# A nanobody against a DUF1488 domain-containing protein

The target is a DUF1488 domain-containing protein from Gammaproteobacteria.

Target sequence: MEFEDAASWDDKFSGVKFAAKAAGKRYIFAVSRSALIDFFQTADTKEQAFLNFEENRSRFERLATRRVVEEKLPHDDGPIVITYLICIEYQL

Starting nanobody, numbered sequentially along the chain: QLQLVESGGGLVQAGGSMRLSCAASGSISGKAMGWHRQAPGKQRELVAAIKGGRTFYDDSVKGRFTISRDNTKNTVYLQMNSLKVEDTAVYYCARLLPSSPRADYWGQGTQVTVSS

Backbone model:
Amino acid sequence: MEFEDAASWDDKFSGVKFAAKAAGKRYIFAVSRSALIDFFQTADTKEQAFLNFEENRSRFERLATRRVVEEKLPHDDGPIVITYLICIEYQL
Amino acid sequence: QLQLVESGGGLVQAGGSMRLSCAASGSISGKAMGWHRQAPGKQRELVAAIKGGRTFYDDSVKGRFTISRDNTKNTVYLQMNSLKVEDTAVYYCARLLPSSPRADYWGQGTQVTVSS
């Protein structure tokens, strides 16, 4: 999968969205605030969530790829969510 | 230690564009840098951030604002397009640190006022 450099904060989801392309399809991933804040046990701010995501971006990208491949997730059924429990299950 | 000076703010009509600059007194290469804004009666909020080639936007400005930097000039930019009255705020440049953005890494701010 080829990951895009830009990420964004989604207020409705309360988390970080990022995206990748594969085989002409665009996949959207959403990392929950609990995954970014509670898993890393840091201050609960948007700034800290961004820093936690960027510090661990390659790990999130590998996890996102594994989820799409192993679970055969579609590109067009909304964002693929990465929760605290998903981080544990996939050994982030 | 790192001094940040914002410029480029002012009065602009809704739908207009404006470019903010943040000049740093030292190298910003490899550092996480951000633009925040504070509207009257509201808390300061992160609007956009940049580290390396990676950018980050609040959804309220995504597609309208573009953060960039010039490491040779130690300057961070915020290009603001399709401005709305709701974008009216004091805009602050800051270095983003894990422990919290502190006053020692904030600029003085530049006022942006969007009139209808």

All structures and binding effects here are computed predictions, not experimental findings.

## CDR2 and the target strand

The first trial makes F56A+P98L in the starting nanobody, the initial parent. Binder F56, in CDR2, nestles among target strand residues A7, S8, W9 and V16 and helical K46 and F50, while CDR3's P98 grazes target Q48 and L51. Given these edits, the variant is expected to fall far short of the parent in binding. No reliable pose emerges. Alanine is probably too short to fill the space between strand and helix, though neither edit is tested alone.

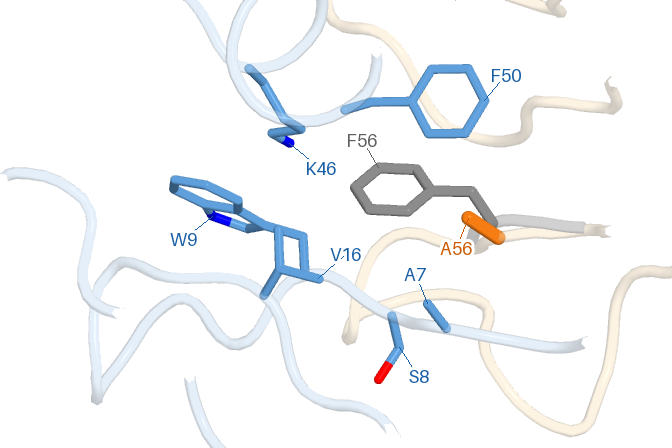
F56A on the parent's pose, with the old side chain gray, the new one orange, and target A7, S8, W9, V16, K46 and F50 blue. Throughout, dashed lines are the polar contacts of just the one model drawn; the text follows the consensus of the predictions, so the two can differ.

Y57S+D58H alters the adjoining CDR2 positions. Binder Y57 pairs its backbone with target A7 and W9, and binder D58 forms a salt bridge with target K46 near the like-charged D11. The mutant should, by prediction, bind less avidly than the parent. Its placement is uncertain, but losing the charge that complements target K46 is a plausible cost.

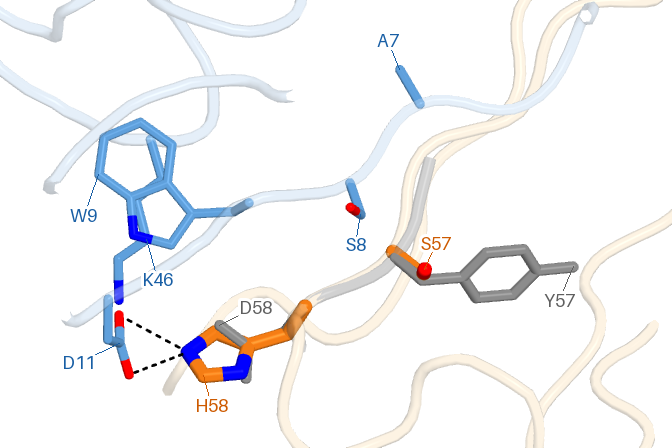
Y57S+D58H beside target A7, S8, W9, D11 and K46.

T55M+F56V changes CDR2's T55, whose backbone bonds to target A7, and the ring lying between target W9 and F50. The predicted affinity trails the parent's by a wide margin. The model cannot place this variant with confidence. Short, branched valine may leave the ring's site underfilled, and methionine's share is unknown.

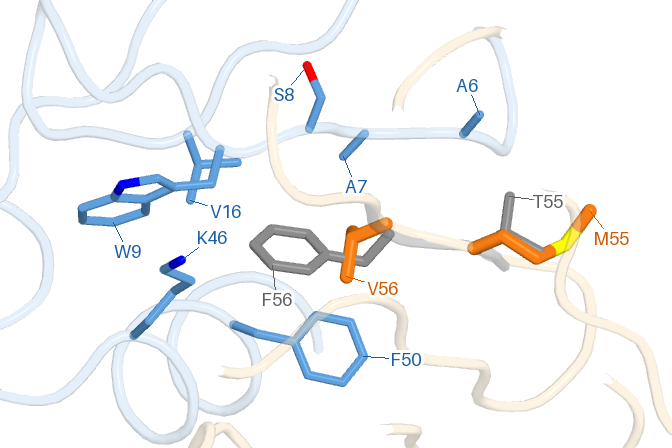
T55M+F56V on the parent's pose, with target A6 through W9, V16, K46 and F50.

K51V+F56L replaces the same ring along with CDR2's K51, which brushes target F50 and E55. Following these edits, the binder is predicted to hold the target less tightly. Again there is no dependable pose. Leucine is hydrophobic, so shape may also matter at position 56, unless the loss comes from K51V.

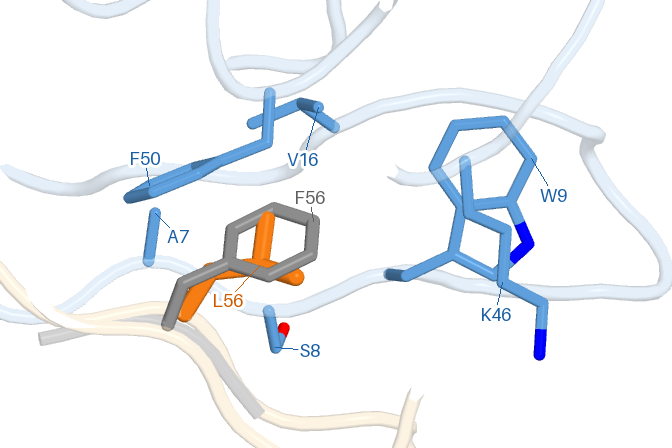
F56L among target A7, S8, W9, V16, K46 and F50.

## CDR3 and the helical face

R102G removes a CDR3 arginine that has no lasting contact with the target. The computed verdict is that this edit stabilizes binding, and the variant becomes the parent. Binder G102 lightly meets target E47, and binder P98 gains a backbone hydrogen bond to target Q48. Since glycine itself touches so little, it may help by letting the loop settle differently.

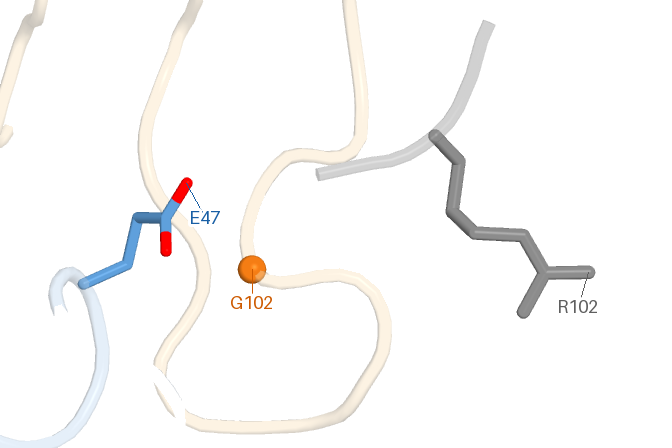
R102G near target E47, with the earlier binder laid onto the new pose.

L96W+P98A changes the CDR3 residues facing the helix. Binder L96 rests on target F50, while binder P98 lies against target L51 and bonds to Q48. With this pair, binding is expected to fall short of the parent's. The tryptophan lies on target E47 and L51 instead of F50, the alanine only skims L51 and E55, and binder F56 loses target K46. The larger ring apparently does not make up for the original fit of leucine and proline.

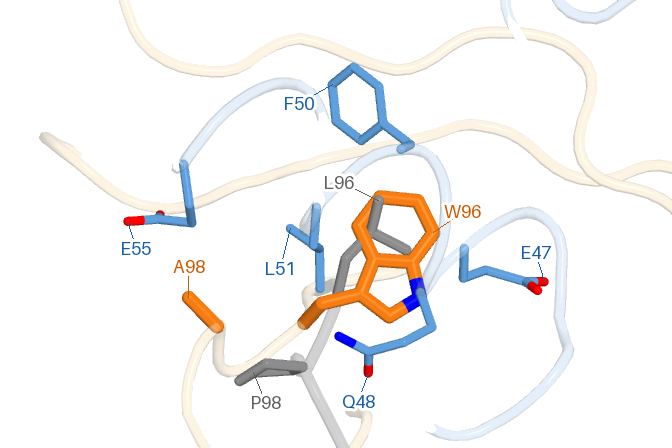
L96W+P98A against target E47, Q48, F50, L51 and E55.

Y57L+L96W again replaces the leucine on target F50, now with the CDR2 tyrosine whose backbone pairs with target A7 and W9. In the model, this mutant should bind far less avidly than the parent. It has no trustworthy pose. The recurrence of L96W casts suspicion on bulk at that position, without isolating it.

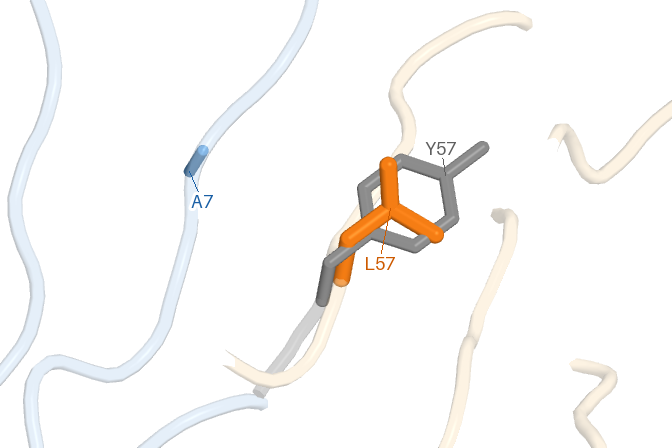
Y57L beside target A7.

## Where the strand begins

R54E+S99H reverses a CDR2 charge and changes a CDR3 serine that grazes target Q48. Binder R54 lies against target D5, E54 and R57, forming a salt bridge with D5 despite the nearby positive R57. The modelled affinity trails that of the parent. The nanobody adopts a different pose, with its new glutamate touching and hydrogen-bonding to target T83 and L85, and its histidine making no steady contact. Repulsion from target D5 and E54 may disfavor the original site.

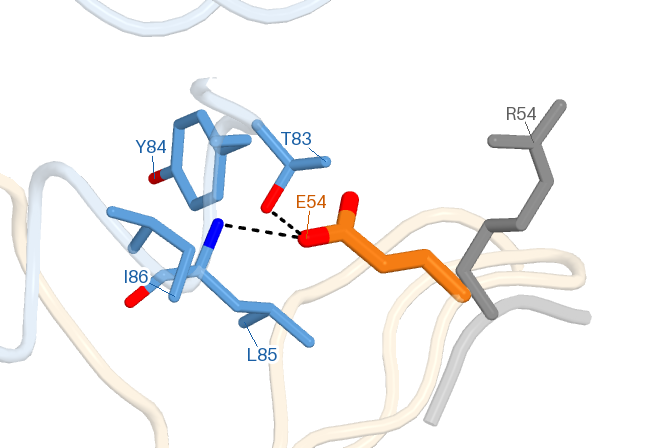
R54E with target T83, Y84, L85 and I86, the earlier binder laid onto the new pose.

R54V+P98A removes both the arginine paired with target D5 and the proline at target Q48 and L51. After these edits, the binder is expected to bind much less tightly. No convincing pose is found. Valine cannot form the salt bridge and alanine offers less surface to the helix, so both may contribute.

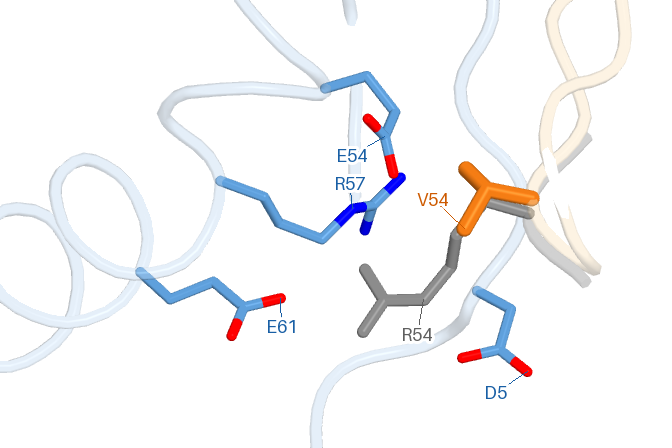
R54V near target D5, E54, R57 and E61.

R54W+F56R puts a ring in place of that same arginine, and a charge in place of the ring on target W9 and F50. The change is predicted to be strongly destabilizing for binding. The new contacts cannot be assigned reliably, but burying a charge at position 56 while giving up a salt bridge is likely to be costly.

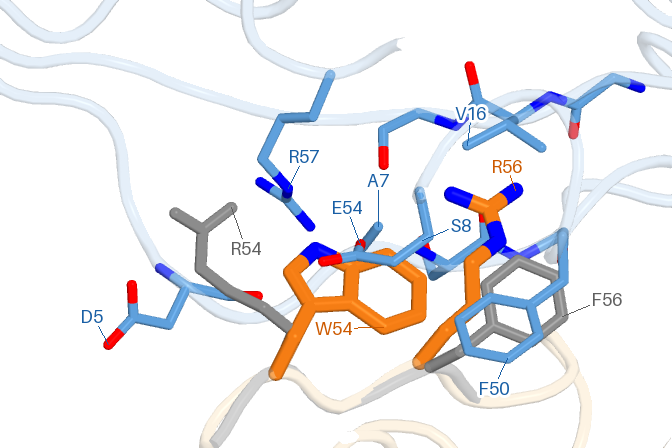
R54W+F56R on the parent's pose, with target residues including D5, W9, V16, F50, E54 and R57.

A32M+T55Y enlarges CDR1's A32, which just reaches target F50 and L51, and binder T55, a backbone partner of target A7. Given these edits, the variant is expected to fall short of the parent. The methionine does settle on target F50 and L51, and the tyrosine covers target D5 and A6 and adds a backbone bond to D5. However, binder F56 loses target V16, and binder L96 loses target F50. Added bulk at the rim may disturb more valuable packing at the center.

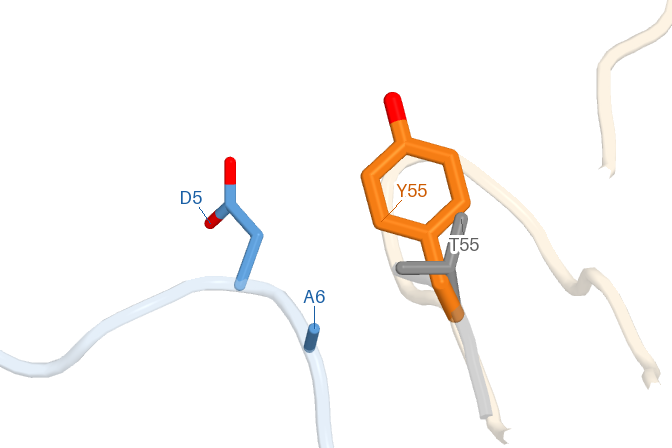
T55Y beside target D5 and A6.

R54F+F56D again replaces the salt-bridge partner of target D5 and the ring between strand and helix. The computed affinity lies far below the parent's. Without a settled pose the cause is conjecture, but a short, charged aspartate seems poorly suited to the nonpolar surface around target W9 and F50.

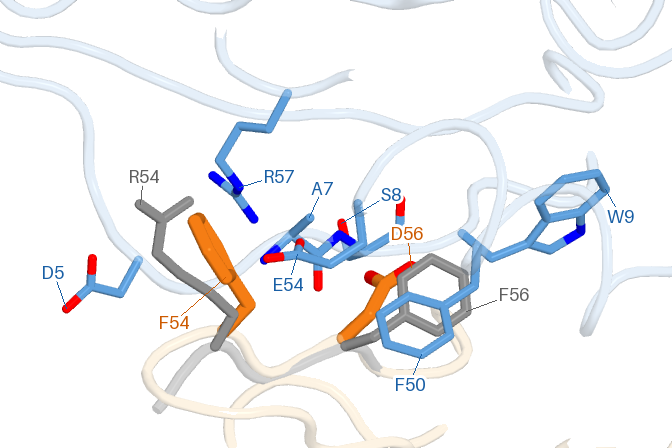
R54F+F56D on the parent's pose, with target D5, A7, S8, W9, F50, E54 and R57.

## The paired backbone and its flanks

Y57L+L97D changes the tyrosine paired with target A7 and W9, and a CDR3 leucine that skims target Q48 and L51. Following these edits, the binder is predicted to bind more tightly, and it becomes the parent. Binder L57 keeps the backbone pairing, D97 remains peripheral, and P98 loses its bond to target Q48. These contacts do not explain the gain, but they show that the pairing needs no tyrosine.

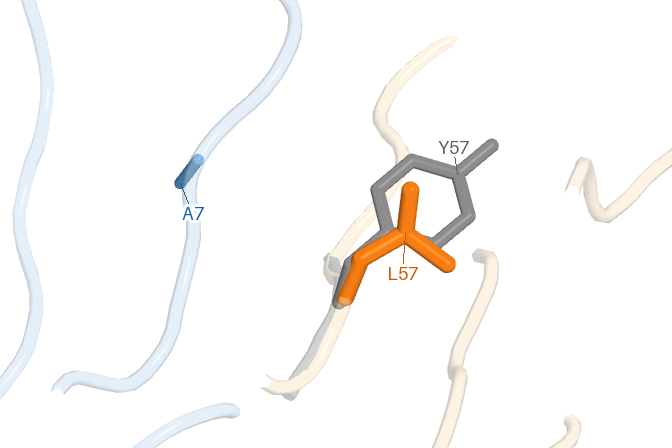
Y57L next to target A7.

L57Y+G102R restores two starting residues, replacing the leucine paired with the target strand and the glycine that brushes target T45 and E47. The mutant is expected to bind less avidly than the parent. The pairing persists and the arginine again finds no stable partner. Binder K51 gains contact with target E54, while framework D59 loses its salt bridge to target K17. The result agrees with the earlier benefit of glycine at 102, though the reversions are not separated.

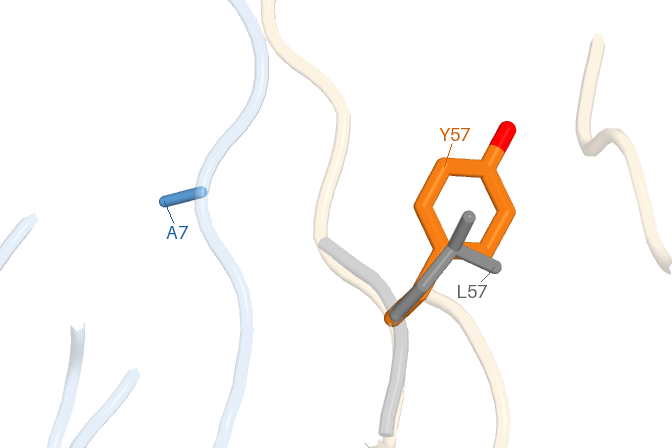
L57Y next to target A7.

D58G removes the binder carboxylate that pairs with target K46 and sits near target D11. The model judges this single edit destabilizing for binding. The glycine only grazes target W9. Binder F56 loses its packing on target K46, and framework L46 loses its backbone bond to that lysine. Binder D59 trades its hydrogen bond with target S8 for one to the backbone of the like-charged D11. The salt bridge therefore seems to organize its surroundings and outweigh the nearby repulsion.

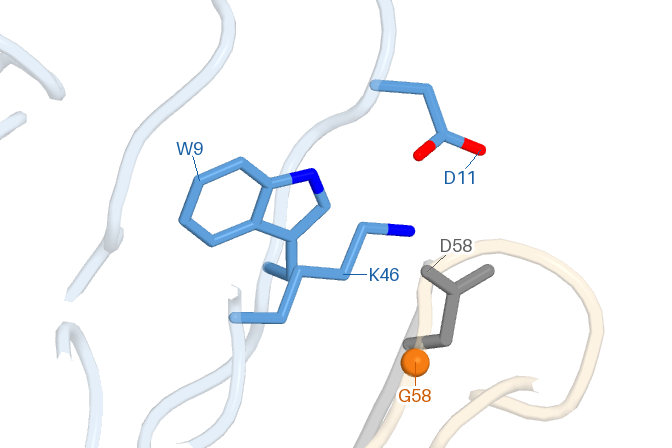
D58G with target W9, D11 and K46.

F56M+L57M replaces the ring between strand and helix, and the neighboring leucine paired with target A7 and W9. Given these edits, the variant is expected to surpass the parent in binding, and it is carried forward. Binder M56 keeps the ring's partners except target V16, and M57 preserves the pairing. Binder K51 now rests on target F50, and binder T55 extends the backbone pairing to target D5. Flexible, unbranched methionine may fill the site while letting its neighbors draw closer, although the credit cannot be divided between the edits.

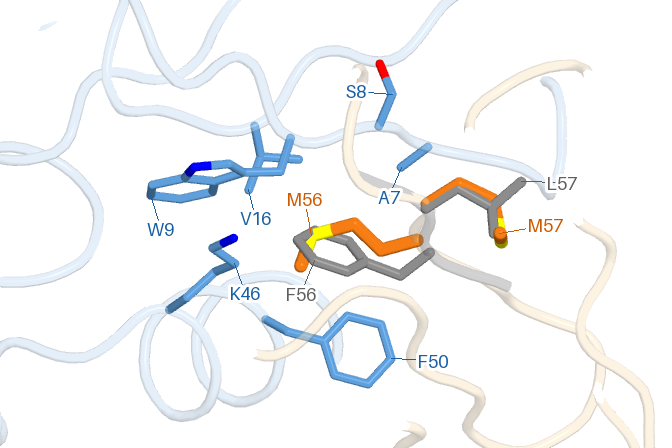
F56M+L57M among target A7, S8, W9, V16, K46 and F50.

## The whole interface

The best design carries F56M+Y57M+L97D+R102G relative to the start. It is predicted to bind far better than the starting nanobody, with a confidently modelled interface.

Final sequence: QLQLVESGGGLVQAGGSMRLSCAASGSISGKAMGWHRQAPGKQRELVAAIKGGRTMMDDSVKGRFTISRDNTKNTVYLQMNSLKVEDTAVYYCARLDPSSPGADYWGQGTQVTVSS

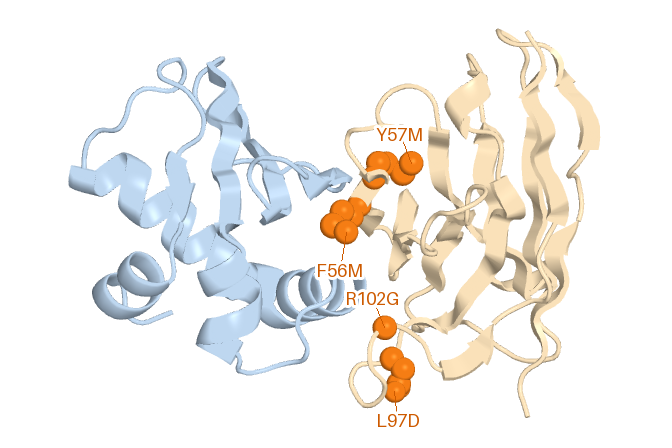
The final complex, with the target pale blue, the binder pale orange and side chains that differ from the start as orange spheres.

The predictions favor a binder whose backbone at positions 55, 57 and 59 pairs with target D5, A7 and W9. Position 57 accommodates tyrosine, leucine or methionine. Position 56 appears more selective, favoring phenylalanine or methionine between strand and helix. Every variant with a small, branched or charged residue there fares worse, though always alongside another edit.

Around this core, the models favor complementary charges: binder R54 for target D5 and E54, and binder D58 for target K46. Binder K51 and D59 add salt bridges to target E55 and K17, respectively. Modest nonpolar side chains at binder 49, 96 and 98 cover target F50 and L51, the unedited framework H36 and L46 meet target E47, and glycine is preferred to arginine at binder 102.

The predictions argue most directly against removing the carboxylate at 58. Paired edits also caution against replacing R54 or P98, placing tryptophan at 96, or enlarging 32 and 55 together, even when the larger side chains add contacts of their own.